Designing a minibinder against a Rhodococcus VOC family protein

A surface that puts greasy side chains beside carboxylates makes conflicting demands on a binder, which must cover the nonpolar part without stranding the charges. The target, a VOC family protein from Rhodococcus, offered such a site along a helix and its neighboring loop and strand. All structures and binding effects here were computed, and none was tested by experiment.

Target sequence: MKPSRVNAVVAVVDVDVDVAWYTTFFGRPADRHLPDLAEWRITGDVALQLVLDPYGAGSSMVALEVDGMVGVLADLEHHDIIPETIIDGTATITDPAGNRVRITALNP

Starting binder sequence: GFPELSEEVKQTFQEEKEALRKMNLRENFKVLRKIKEKFLEKGEKQGIPEDQVKAAVIDHFVEVMAEIEAEDN

Structure prediction before any mutation:
Amino acid sequence: MKPSRVNAVVAVVDVDVDVAWYTTFFGRPADRHLPDLAEWRITGDVALQLVLDPYGAGSSMVALEVDGMVGVLADLEHHDIIPETIIDGTATITDPAGNRVRITALNP
Amino acid sequence: GFPELSEEVKQTFQEEKEALRKMNLRENFKVLRKIKEKFLEKGEKQGIPEDQVKAAVIDHFVEVMAEIEAEDN
Repeated sequence: MKPSRVNAVVAVVDVDVDVAWYTTFFGRPADRHLPDLAEWRITGDVALQLVLDPYGAGSSMVALEVDGMVGVLADLEHHDIIPETIIDGTATITDPAGNRVRITALNP
Repeated sequence: GFPELSEEVKQTFQEEKEALRKMNLRENFKVLRKIKEKFLEKGEKQGIPEDQVKAAVIDHFVEVMAEIEAEDN
């Protein structure tokens, strides 16, 4: 088993609603936007994907490690994206479908 | 106007600097939101666009937090 890429898959009920939210969240448009899929490429080998899956929506969790945690959270605050919790250096944010995005410092 | 308000935001974060240094991340952002609410109200009374006030509050917060990090290594 030797995959070349891995994707974080986030189940949503309305791709366009979550695309708008994640466009604000990432600060850039999706790299791919189809009727049932949207994608932001994080690295050459890693992407975050929104997938139309009403039955799975709200149950997905993605963990992101970022440089400059204060600056990242401040930018999100500027766009009215407020973490539900910040506990032990982990900020947890809920997307429009109810999925959780955890943010921590890459080098705490 | 806006230059005076922006300077007042900066001074407010400078007055809070030592408290922010002792706080954790969650507490730092509570202080940010408290100061943001105060200055959004003040800016509204002066006819300053809400987005402009919000940007100034965020920028000065990031500046003071960067100062703390540089001082503490």

The 73-residue binder faced the site with its second and third helices. The target presented M69, V70, L73, A74, E77 and H78 on the helix, D80 in the loop and I86 on the strand. Each variant was made from the working design, the best so far, and compared with it. Mutations always refer to the binder.

K36E reversed the charge of a helix 2 lysine that formed a salt bridge with target E77. Predicted binding was sharply reduced, and the model could not place the binder reliably. Repulsion between neighboring carboxylates was the likely cause.

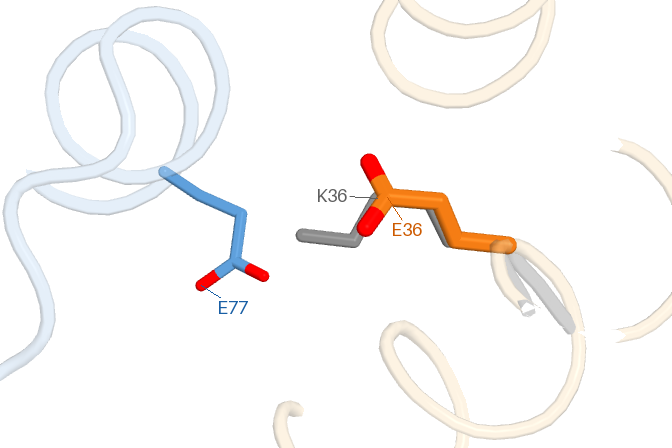
K36E is overlaid on the earlier pose near target E77, with the old side chain gray, the new one orange and target residues blue. In every panel, a dashed line is a polar contact in that particular model; the text counts only contacts that most of the models share.

R33L replaced an arginine, a turn earlier, that lay against target E77 and paired with its charge. The variant scored far below the working design. No dependable pose emerged, perhaps because leucine offers a carboxylate neither charge nor hydrogen bonds.

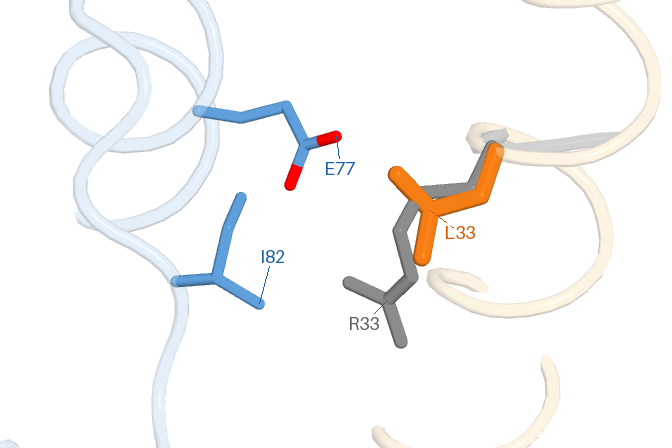
R33L is overlaid on the earlier pose beside target E77 and I82.

A55Q lengthened a helix 3 residue that only grazed target H78. The calculation disfavored it. Glutamine did rest against the histidine, so the added contact did not explain the result.

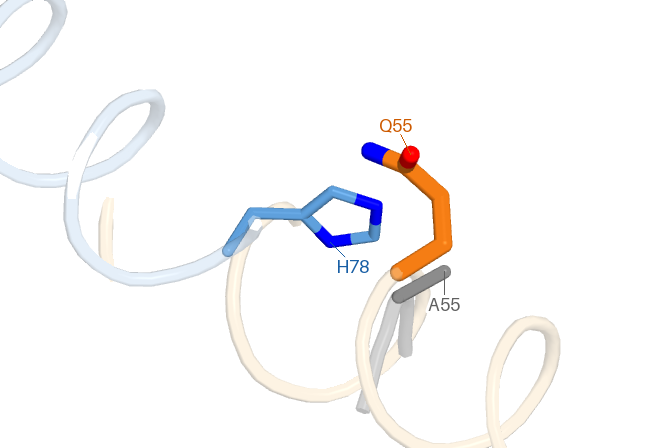
A55Q is shown with target H78.

R26E, L32K and I58S came together. In helix 2, R26 had touched target I86 and L32 target E77, while I58 in helix 3 lay across target A74, E77 and H78. Predicted binding was essentially unchanged. E26 still met I86, and K32 reached A74 and formed a salt bridge with E77, but S58 only brushed A74 and H78. Binder F61 gained target V70 as binder L25 lost target L73. Gains and losses may have canceled, and the starting sequence remained the working design.

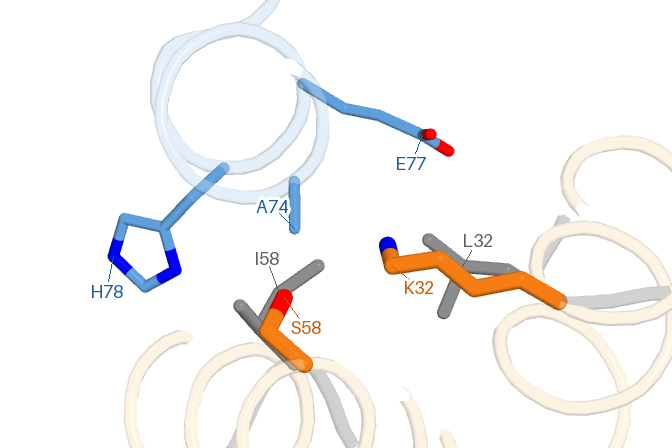
I58S and L32K are shown with target A74, E77 and H78.

R26E was next combined with A55T and I58T, again altering the arginine on target I86, the alanine near H78 and the isoleucine across A74, E77 and H78. This set was expected to enhance affinity and became the working design. E26 and T55 kept much the same contacts as their predecessors, while T58 rested on A74 and hydrogen-bonded to H78. Binder D51 also gained a hydrogen bond to H78, and binder F29 reached I86. Threonine's methyl and hydroxyl plausibly suited a spot between alanine and histidine, although no mutation could be credited individually.

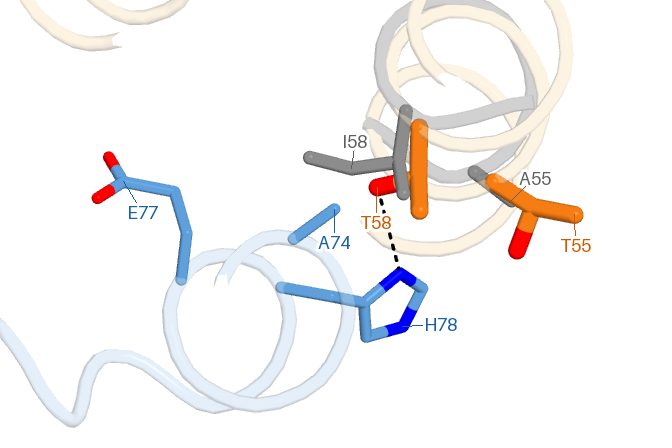
I58T and A55T are shown with target A74, E77 and H78.

D51E added a methylene to the helix 3 aspartate that now hydrogen-bonded to target H78. It scored above the working design and was carried forward. The hydrogen bond persisted with no new partner, so the contacts left the gain unexplained, though a longer arm may have reached the ring more comfortably.

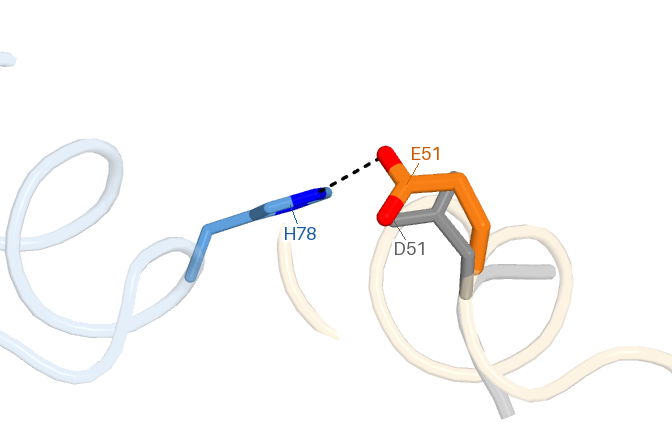
D51E is shown with target H78.

L32R put a positive charge in place of the leucine lying against target E77. Predicted binding improved, and the mutation joined the working design. R32 formed a salt bridge with E77, binder F29 gained contact with that glutamate, and binder F61 met target V70. Binder K36 left E77 and in this design paired with target D80. The benefit probably came from giving the carboxylate a charged partner, along with these nearby adjustments.

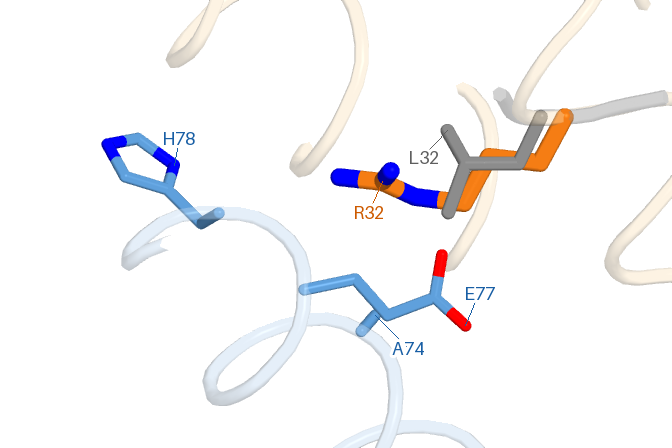
L32R is shown with target A74, E77 and H78.

F29R, R32K and K36E changed helix 2 together. F29 had covered target L73, A74, E77 and I86, while R32 paired with target E77 and K36 with target D80. The calculation strongly disfavored the combination and gave no trustworthy pose. Putting a charge on the nonpolar patch and an acid beside D80 could each have hurt, but their effects could not be separated.

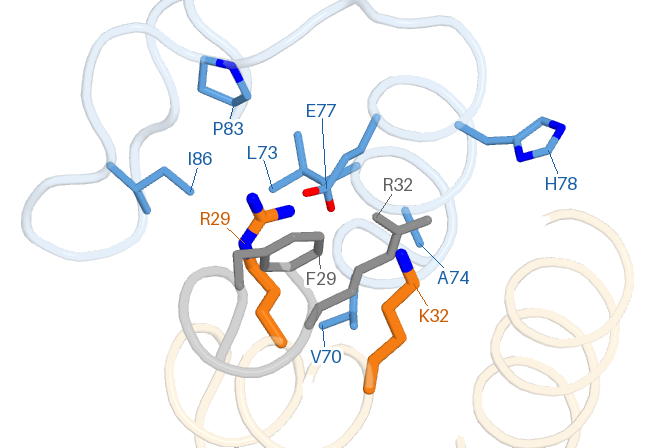
F29R and R32K are shown with target V70, L73, A74, E77, H78, P83 and I86.

E51N exchanged the glutamate that hydrogen-bonded to target H78 for a shorter, neutral amide. It was expected to reduce affinity. Asparagine hardly reached the histidine. Since the similarly sized aspartate had made the bond, charge probably mattered as well as length.

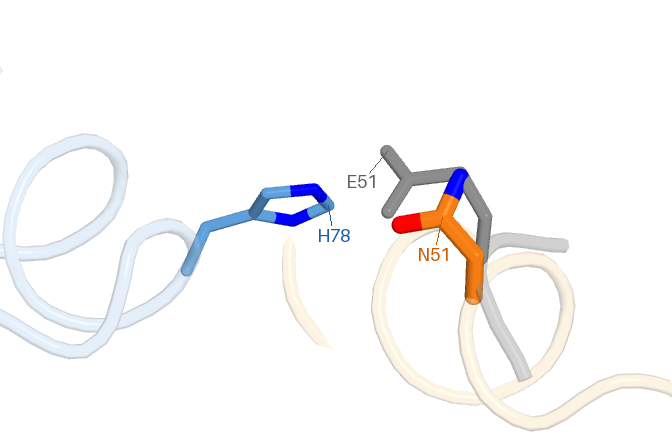
E51N is shown with target H78.

R33K kept the positive charge of the arginine paired with target E77. It scored far below the working design. Lysine made only glancing contact with E77, and the salt bridge was gone. Charge alone seemed insufficient here, where arginine's longer reach and flat guanidinium group may have been needed.

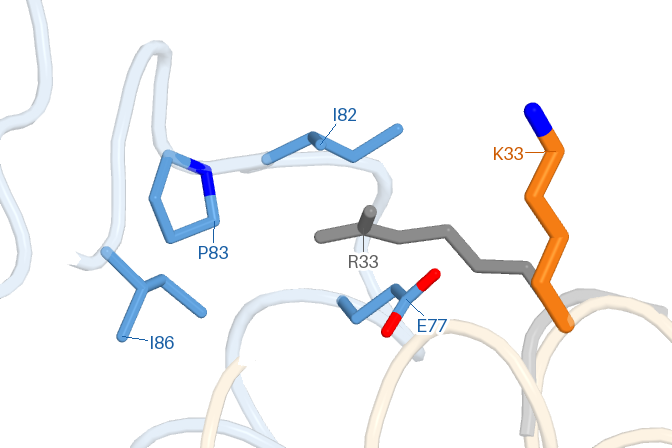
R33K is shown with target E77, I82, P83 and I86.

L25A trimmed a helix 2 leucine that nestled against target M69 and I86. Predicted binding fell steeply. Alanine lost M69 and scarcely touched I86, and binder F61 lost target V70. The small side chain presumably left this hydrophobic end of the site underfilled.

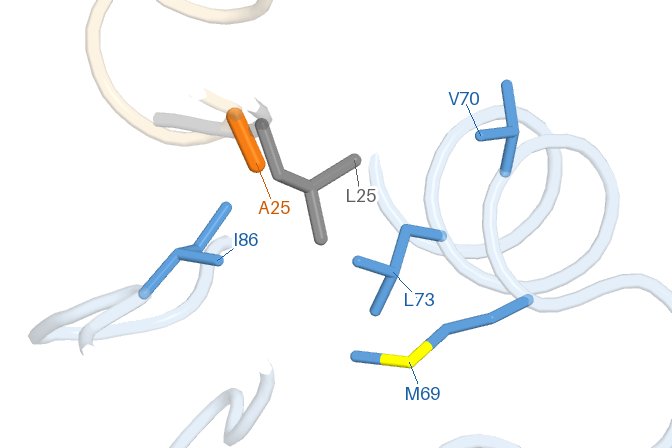
L25A is shown with target M69, V70, L73 and I86.

R33H, E51D and F61H altered the salt bridge to target E77, the hydrogen bond to target H78 and a helix 3 ring lying on target V70 and A74. Together they were expected to reduce affinity greatly. Both new histidines only skimmed those partners, while D51 kept its hydrogen bond. Binder K36 switched from target D80 to E77, and binder K54 lost its hydrogen bond to the H78 backbone. Weaker charge pairing and poorer nonpolar cover may both have contributed, and D51 had already scored below E51.

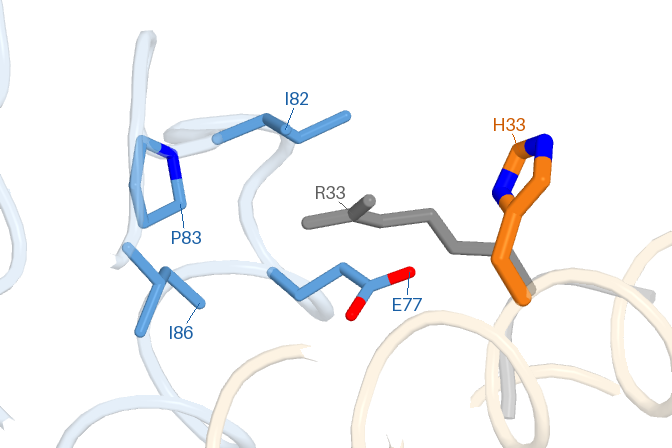
R33H, from the combined variant, is shown with target E77, I82, P83 and I86.

R32K alone changed the other arginine paired with target E77. The calculation disfavored it, though less severely than R33K. Lysine kept the salt bridge, but binder F29 lost E77, K36 lost target D80 and F61 lost target V70. Arginine may have held the surrounding interface in a better arrangement.

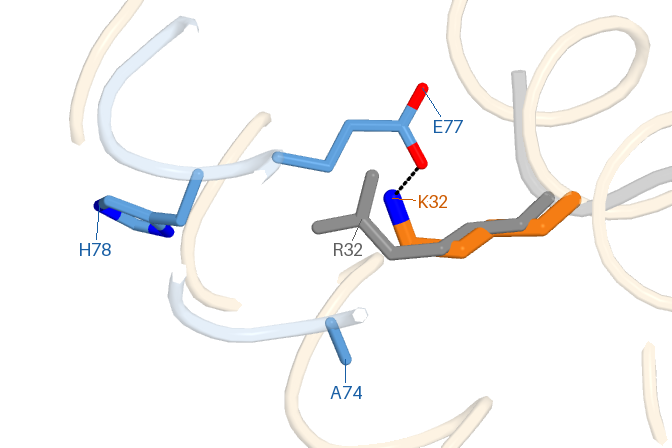
R32K is shown with target A74, E77 and H78.

L25F enlarged the leucine on target M69 and I86. The variant scored well below the working design, a large drop. Phenylalanine kept M69 but traded I86 for target V70, which binder F61 then no longer touched. With the alanine result, this suggested that position 25 needed a particular size and shape as well as hydrophobicity.

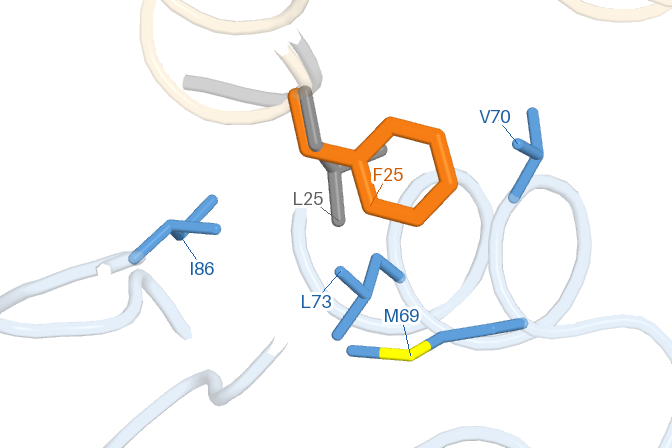
L25F is shown with target M69, V70, L73 and I86.

E51Y put an aromatic ring in place of the glutamate bonded to target H78. Predicted binding was reduced. Tyrosine found no lasting partner, binder K54 lost its hold on H78, and binder F61 lost target V70. As with asparagine, a neutral polar group apparently could not stand in for the carboxylate.

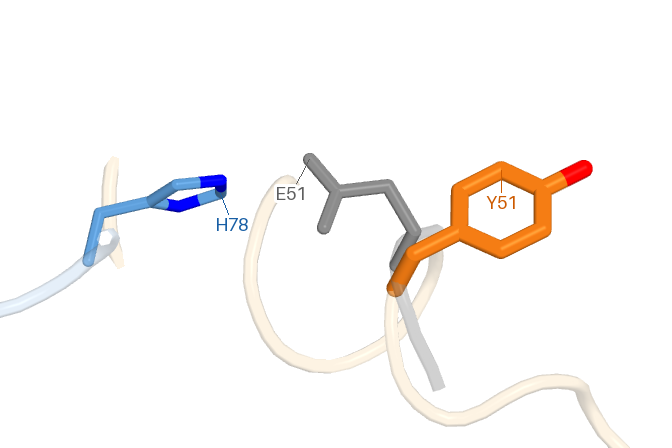
E51Y is shown with target H78.

R33H was then made alone, replacing the arginine that paired with target E77. It was strongly disfavored by the calculation. Histidine touched and hydrogen-bonded to E77 but formed no salt bridge. Binder L25 and F29 found new neighbors, while F29 lost target L73 and A74, and binder T58 lost A74. A shorter, mostly neutral side chain probably could not anchor helix 2 in the same way.

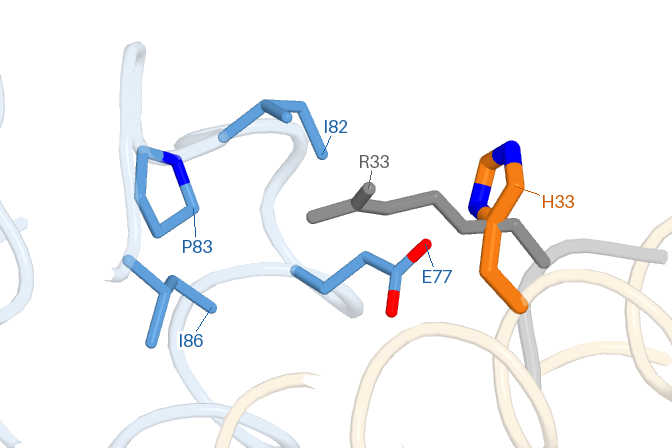
The single mutation R33H is shown with target E77, I82, P83 and I86.

K54R changed a helix 3 lysine that lay against target H78, hydrogen-bonded to its backbone and paired with target D80. Predicted binding stayed about level, and the lysine was retained. Arginine reproduced these interactions, suggesting that either base could serve. The salt bridge from binder R32 and the contact of binder F61 with target V70 disappeared without a clear penalty, a caution against reading too much into any one modeled contact.

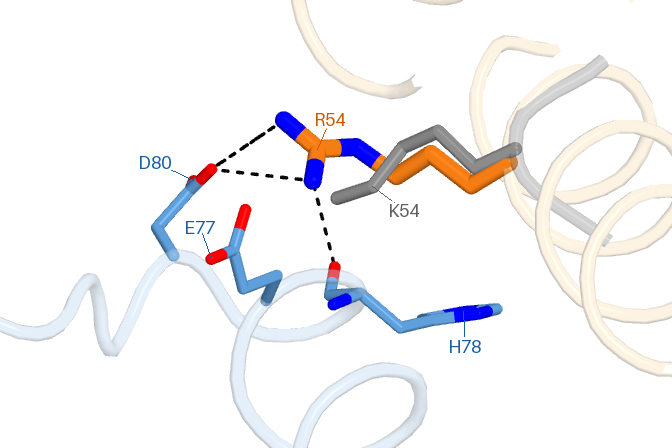
K54R is shown with target E77, H78 and D80.

The best design overall carried R26E, L32R, D51E, A55T and I58T. It scored far above the starting binder, and its interface was predicted with confidence.

Final binder sequence: GFPELSEEVKQTFQEEKEALRKMNLEENFKVRRKIKEKFLEKGEKQGIPEEQVKTAVTDHFVEVMAEIEAEDN

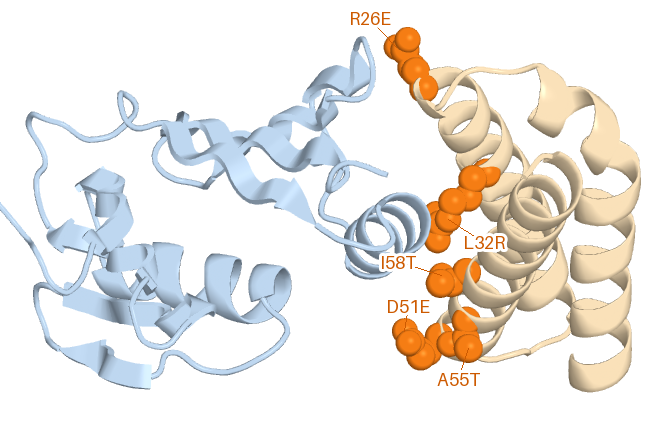
The final complex is shown with the target pale blue, the binder pale orange and side chains that differ from the start as orange spheres.

The predictions favored nonpolar cover at one end of this site and matched charges at the other. Binder L25 fitted target M69 and I86 better than a smaller or larger side chain. Binder F29, F61 and M65 covered the patch around target V70, L73 and A74, though none was varied alone. Target E77 was best served by arginines at binder positions 32 and especially 33, and target D80 by binder K36 and either lysine or arginine at 54. Around target H78, the calculation preferred glutamate at binder position 51, with T58 supplying another hydrogen bond as part of a favored combination. The changes to avoid, by these predictions, were replacing R33, resizing L25, placing an acid at 36, neutralizing 51 and putting glutamine at 55.